# Shaping a minibinder for endoribonuclease YbeY

The target is endoribonuclease YbeY from Burkholderiales.

Target sequence: MATELSLSVQYGVADARLPRWRLRRWVQYALAGAAGDGHAGLAGAELGLRLVGLAEGRRLNREFRGRDYATNVLTFEYGTGPDGVARGDIVVCVPVLAREAREQRKTLLDHAAHLTVHGTLHALGYDHIKAGEARRMEALETAVLARMGIADPYLAA

Starting binder sequence: MEEEELLAELEVRVSDSDGSVVVIAKLVRRSDGKLVVKNKPEGSDDPYNEIPLDDGLRAREYKEGDLRFLRFFFLKV

In silico complex, binder last:
């Protein structure tokens, strides 16, 4: 059976370019990519995705990581339970996302897709602390984005 | 029994685009009945950060068979 997705999308800030169906599509592509990569046979994924502004993004990063600034995406990985369901929460800071898209000369949608895929993979247990794991995760991200027609985000701007 | 009651403890990997940290997170009930999340990076000597459970942070229990599992939402539902 395909990986079942339960996605709760919440808007701490609204953005007409980021409707619920688009965010869900990006998460679903990331799940399909992870399944094809052989990352654990998950029965499902139960994820929260919240769009936030600078104040909430800064507060969450400080409270949970001790970093007093708003970062682009913040992911909470709770692990995979004995039911085979991976659980996590993804927080995307829209103002930071928008700024980074301009600085990197990407469309907002392409950058949002990358950050959403990145956060989803983290919620599934991918990591990029070690160099080998980073290359694996980045390769998967690039492959997932390519299936959606989005350019490799790790090429130099 | 009259002190903080530990309800749950878990390791949470918290990541951004540049890296991740494993955080030890505890859900406790204080003597006044209020719920608090205490967290700090794994292996840290720092005091726990204390985050009152309110509109911006929630906890959810789920069961499979006789086992209980907790996760924390910092998102409102």

All structures and outcomes here come from computational prediction, and none has been measured.

## The binder's tail loop and first two strands

Does L75F in the binder raise predicted binding? It doesn't; binding is about flat, and the starting design remains the baseline. In the tail loop, near the binder's C-terminus, L75 rests against target G48, R50 and D89. Phenylalanine keeps only R50, though new binder contacts with target F64 and P82 may compensate.

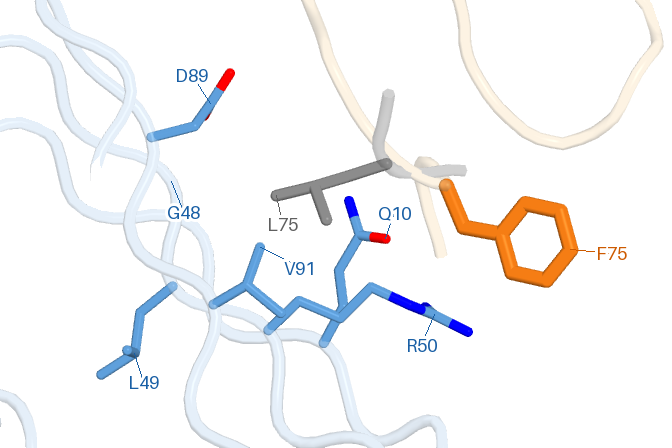
L75F near target G48, R50 and D89, with the old side chain gray, the new one orange and target residues blue. These views use one predicted model apiece and draw its polar contacts as dashes; the text counts only contacts that most of the models share.

If you tried S15L with V21E, what would you anticipate? A steep decline in predicted binding. In the binder's first strand, S15 pairs backbone to backbone with target T75 and touches H122, while second-strand V21 leans on target R65. With both mutated, the model cannot place the binder reliably.

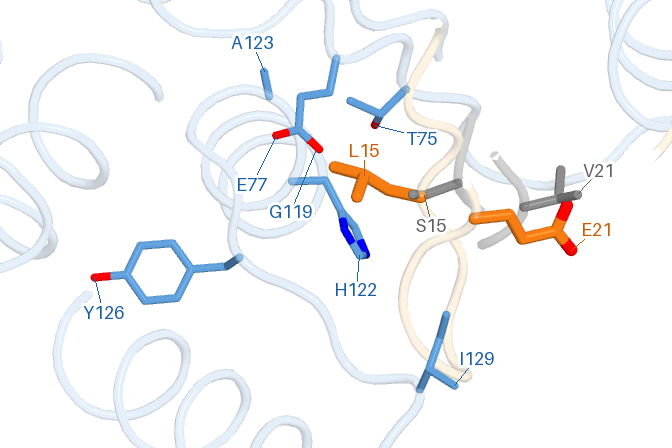
S15L and V21E laid onto the baseline pose, with target T75, E77 and H122.

Should V14F with F74L count as a gain-of-binding candidate? No, it is predicted to lose heavily. Binder V14 contacts target R65, L74 and F76, and binder F74 sits among target L60, F76, D89 and V91. No dependable complex emerges afterward. Resizing these side chains may spoil their fit to a largely hydrophobic surface.

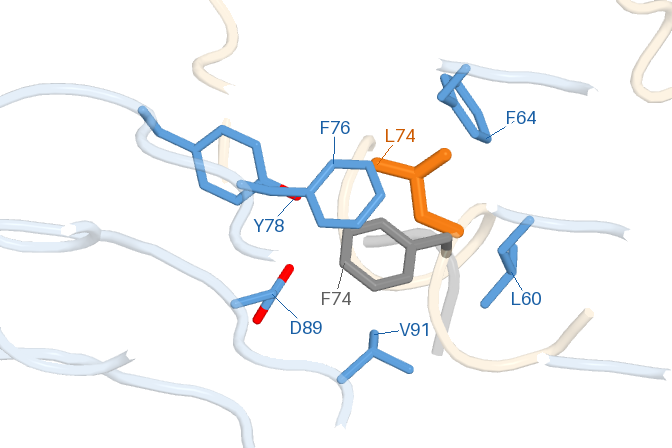
F74L among target L60, F64, F76 and V91.

Is it fair to say that F72L with K76L outperforms the baseline? No, the two are predicted to be on par. Leucine at binder position 72 keeps the backbone hydrogen bond to target Y78 and adds packing there, while position 76 loses its backbone bond to target Q10. Gain and loss may cancel.

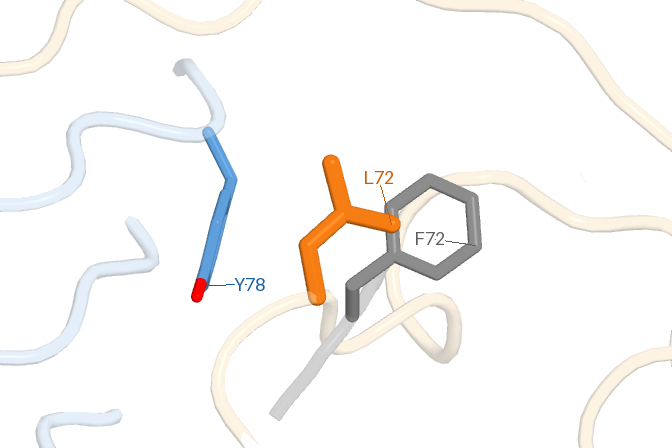
F72L beside target Y78.

Before S20L with F72W goes on an order sheet, does it hurt binding? No, the prediction is essentially neutral. Binder S20 only grazes the target, whereas leucine settles against target I129. That hydrophobic contact may offset losses that include the bond from binder position 72 to target Y78.

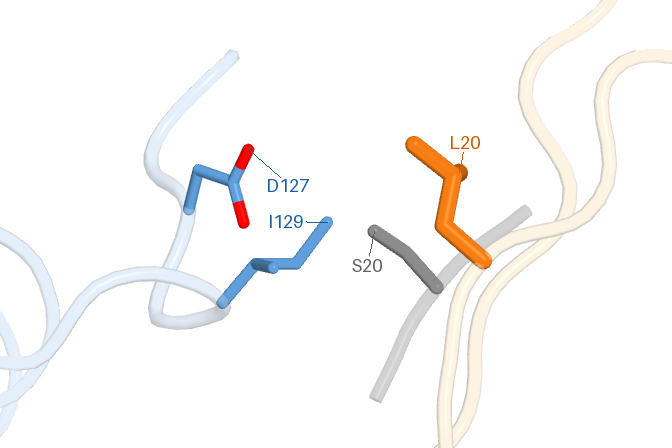
S20L beside target D127 and I129.

Does Y62V compromise recognition of the target? No, modelled recognition is about the same. In a binder loop, Y62 lies against target R87 and hydrogen bonds to it. Valine holds no lasting contact, so that interaction appears dispensable.

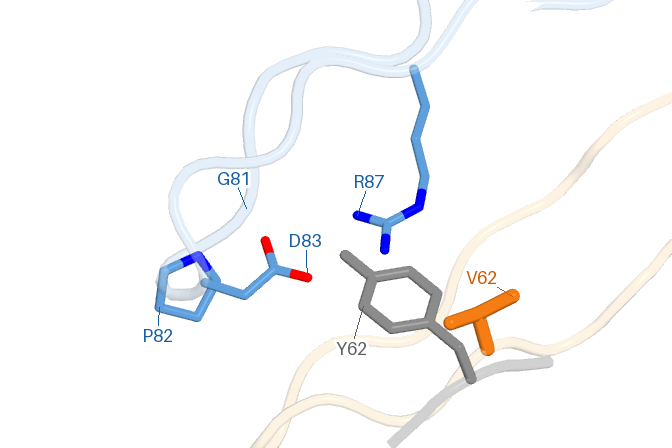
Y62V near target P82 and R87.

Does S15L alone raise binding? It doesn't; predicted binding falls sharply. The pairing with target T75 and contact with H122 give way to an uncertain placement, even without V21E. Leucine can make the same backbone bonds as serine, so the likely problem is bulk where the strands must approach closely.

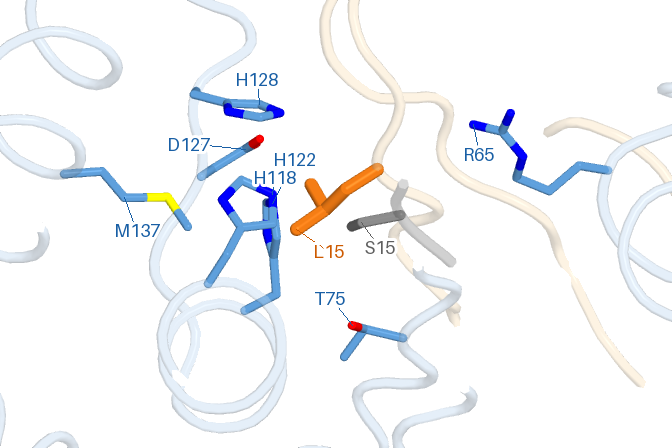
S15L laid onto the baseline pose, near target T75, H118 and H122.

What would you expect from D16E with R71Q? A large predicted decline. Binder D16 forms a salt bridge with target R65 and a hydrogen bond with T71, while binder R71 bridges to target E46 and D89. The candidate finds no convincing position, which could reflect the longer acid, the missing positive charge or both.

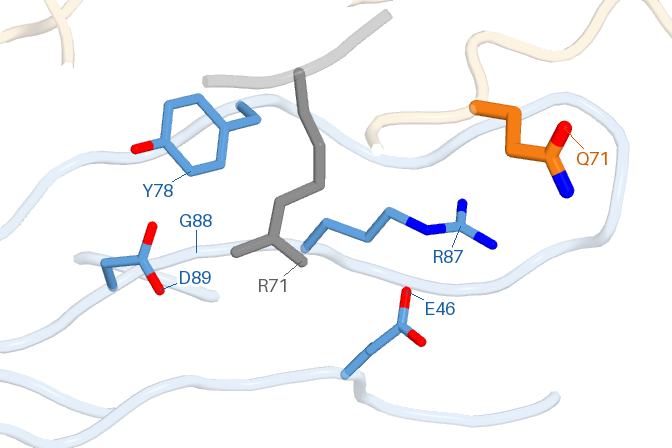
R71Q laid onto the baseline pose, near target E46, R87 and D89.

## The binder's strands and target E63 to R65

Should N39T be considered a gain of binding? Yes, it gains in the prediction and becomes the baseline. In the binder's third strand, N39 touches target F64. Threonine keeps that contact and adds a hydrogen bond to the backbone of target E63. Its branched side chain also suits strands, which may help.

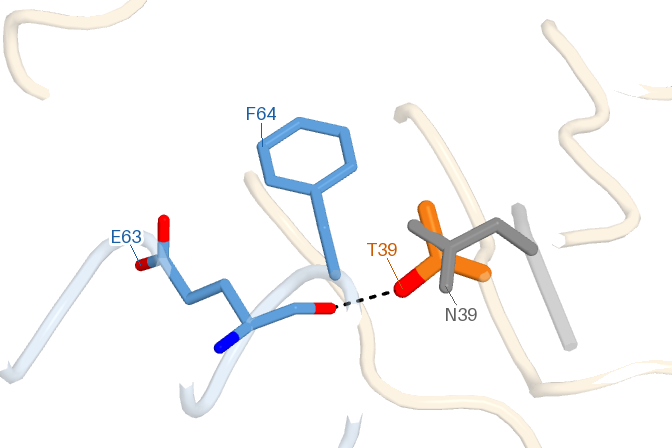
N39T beside target E63 and F64.

Does R13V with D16E outperform this baseline? No, it is predicted to do far worse. Valine preserves the backbone pairing of binder R13 with target E77 but forfeits its salt bridges to target E77 and D127. Binder E16 still engages target R65 and T71, but drops a backbone bond to H118. Lost charge pairing is a plausible cause, though neither mutation is tested alone.

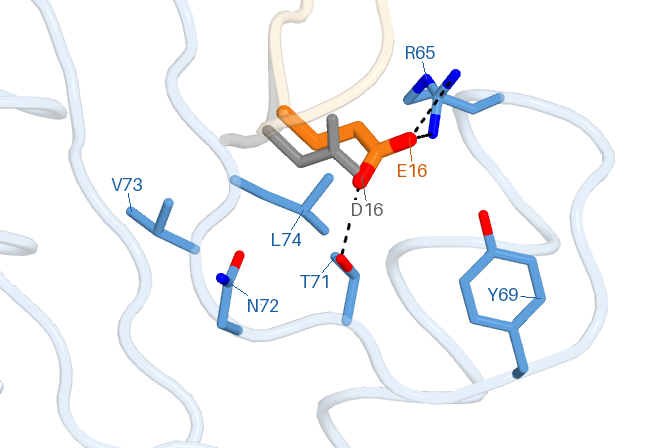
D16E near target R65, T71 and N72.

Before ordering I51K with F69H, should we worry that it hurts binding? No, it is predicted to help, and both mutations join the baseline. Fourth-strand I51 rests on target E63 and F64, whereas lysine forms a salt bridge with E63, despite nearby target R59. In the binder's helix, F69 only brushes target Y78, and histidine has no stable partner.

The salt bridge is a tempting explanation, but the whole binder also shifts. Its T39 loses the bond to target E63, and its tail loop now has different neighbors.

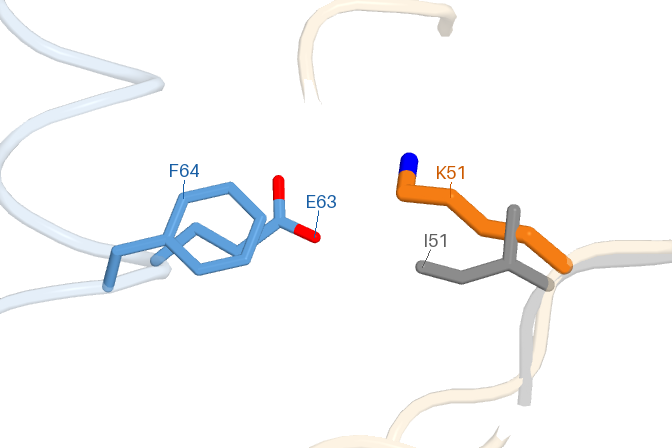
I51K beside target E63 and F64, with the old binder laid onto the new pose.

Does L10Q with V21E compromise recognition? Yes, predicted recognition weakens. Binder position 10 skims target Y78 either way, and E21 keeps the contact with target R65 while adding salt bridges to R65 and R67. However, the pose moves, and binder V14 and V23 leave target F64. The new charge pairs may not repay that lost packing.

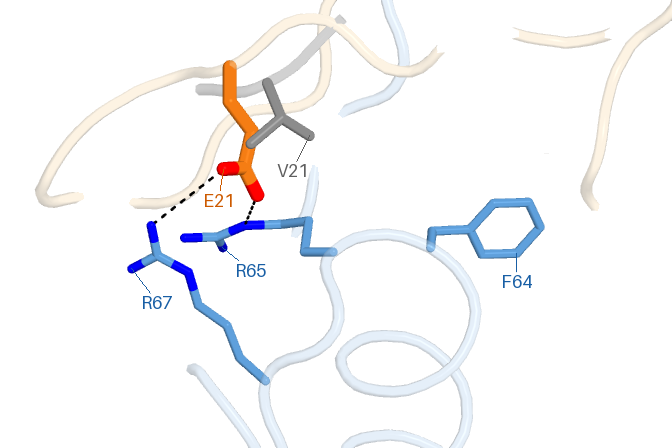
V21E near target F64, R65 and R67.

## The binder's helix and tail loop against the target's sheet

Does R71I raise binding? It doesn't; it lowers predicted binding. Binder R71 now hydrogen bonds to target S6 and the backbone of L47, and lies against S8 and G48. Isoleucine contacts target Y78 instead. Its side chain cannot form hydrogen bonds, which probably costs the loop an anchor.

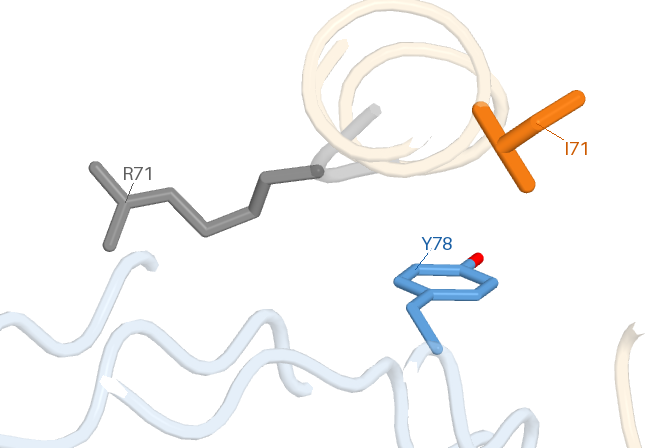
R71I beside target Y78, with the old binder laid onto the new pose.

If you tried N49G with F74K, how would binding respond? The model predicts a decline. Binder N49 hydrogen bonds to target E63, and binder F74 nestles among target F64, F76 and Y78. Neither replacement keeps a steady contact. Lysine is a poor match for that aromatic patch, and glycine may also loosen the fourth strand.

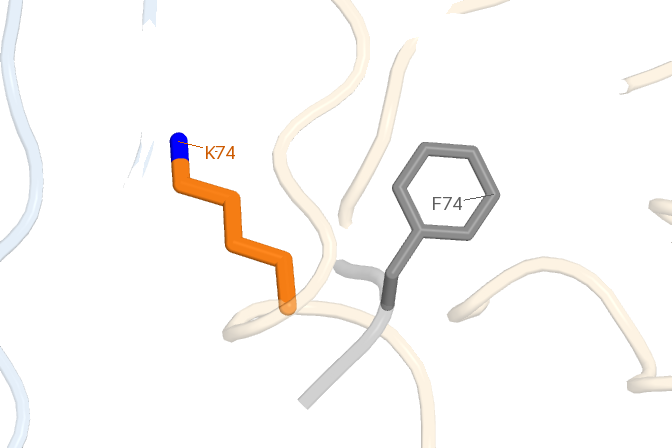
F74K with the old binder laid onto the new pose and no target residue close enough to draw.

Is L67E with R68Y a gain-of-binding candidate? No, it loses predicted binding. In the binder's helix, L67 meets target Y78, G79 and R87, and binder R68 also touches that arginine. Both replacements disengage as the pose shifts, and binder R71 loses hydrogen bonds too. The helix may help position the tail loop.

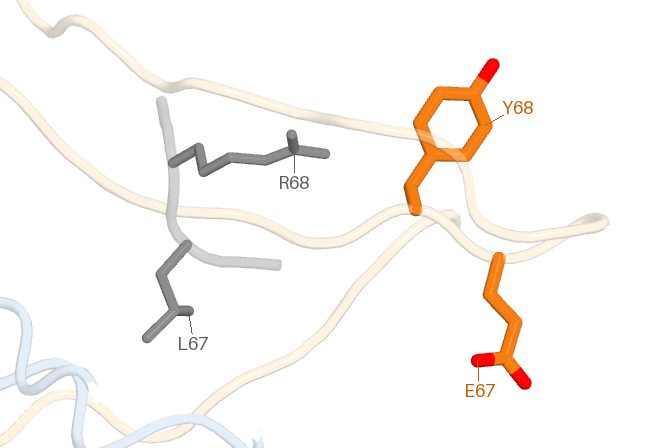
L67E and R68Y with the old binder laid onto the new pose and no target residue in drawing range.

Can we say that G65L with R71L beats the baseline? No, it underperforms in the prediction. Binder G65 lightly touches target G81 and P82, and leucine there finds no lasting contact. Binder L71 trades the network around target S6 for Y78. The resemblance to R71I suggests a shared cause, though G65L may contribute.

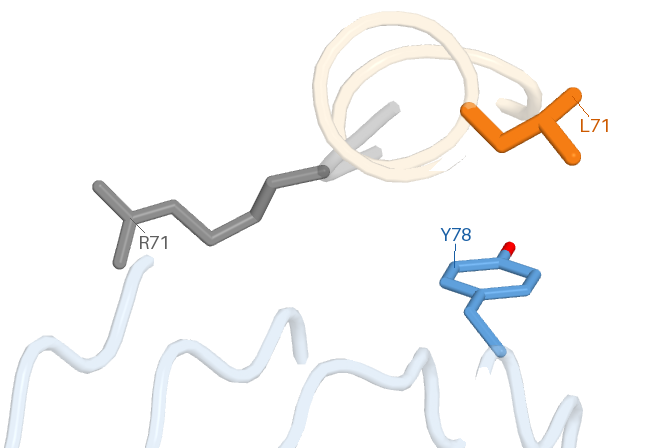
R71L beside target Y78, with the old binder laid onto the new pose.

Before L67I goes into an order, does it hurt binding? Yes, predicted binding suffers. Isoleucine loses leucine's contacts with target Y78, G79 and R87, and binder R71 lets go of target S6. Both side chains are hydrophobic, so shape or leucine's greater preference for helices may be what matters.

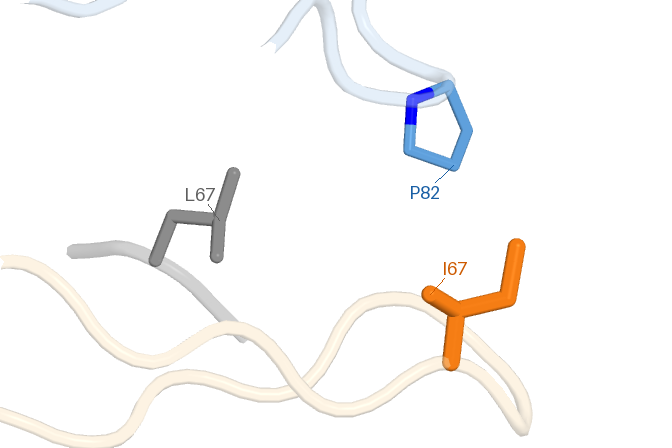
L67I near target P82, with the old binder laid onto the new pose.

Does R68T compromise recognition? Yes, modelled recognition is weaker. Threonine gives up the contact with target R87, the binder shifts, and its R71 again loses the bonds to target S6. Since tyrosine also disengages here, arginine's flexible reach may be useful.

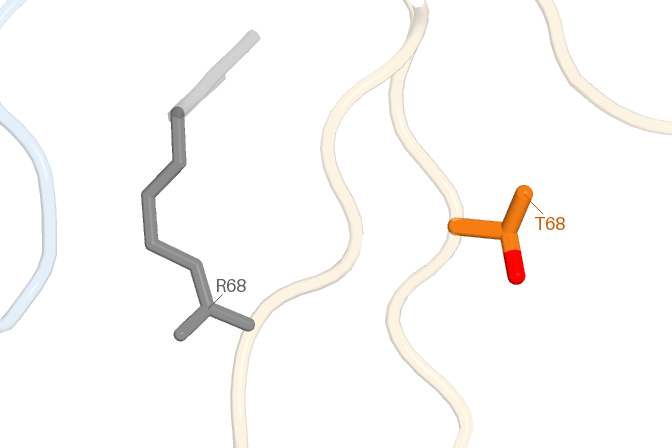
R68T with the old binder laid onto the new pose and no target residue near enough to show.

Does E11W with G65D raise binding? It does, by a large predicted margin, and both mutations are kept. First-strand W11 hardly touches target E77, just like the glutamate it replaces. Binder D65 rests against target P82, which glycine only grazed. Nearby, binder R68 moves from target R87 to G79 and T80, and binder H69 hydrogen bonds to target R87. A better-seated helix may explain the gain, but neither mutation can be credited alone.

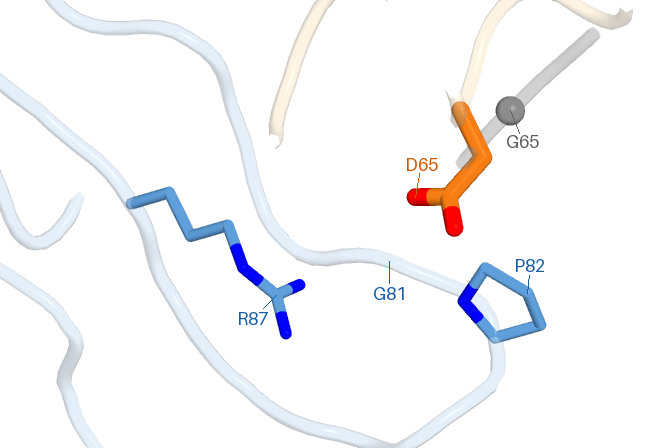
G65D beside target G81, P82 and R87.

## What YbeY wants from a binder

The best design carries E11W, N39T, I51K, G65D and F69H, and is predicted to bind far better than the start, with a confidently modelled interface.

Final sequence: MEEEELLAELWVRVSDSDGSVVVIAKLVRRSDGKLVVKTKPEGSDDPYNEKPLDDGLRAREYKEDDLRHLRFFFLKV

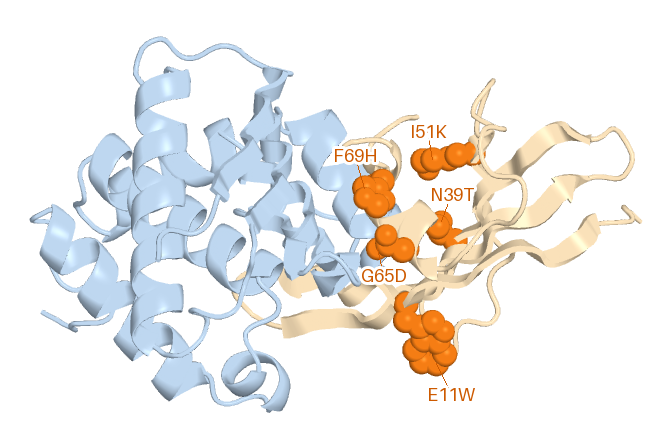
The final complex, with the target pale blue, the binder pale orange and side chains that differ from the start as orange spheres.

The predictions favor a binder strand that pairs with target T75 and E77, here through S15 and R13. Position 15 should stay small. R13 and D16, which bridges to target R65, are safest kept, though they were changed only in double mutants.

They also favor hydrophobic cover for target F64, F76 and Y78, supplied by binder V12, V14, V23 and F74. Threonine suits position 39 beside that patch, and lysine at 51 complements target E63.

In the binder's helix and tail, the preferred set is D65 against target P82, H69 by target R87, and arginines at 68 and 71 to hydrogen bond with the target's backbone. Leucine is preferred at 67, although it is not among the final direct contacts. Binder positions 20, 62, 72, 75 and 76 tolerate the mutations tried in the starting pose, but F72 and L75 make broader contacts in the final one and may be less forgiving.

The predictions argue against bulk at binder position 15, an aliphatic residue at 71, and isoleucine at 67 or threonine at 68. Paired mutations also advise caution about replacing F74 or putting an acid at 21, even when it forms new salt bridges.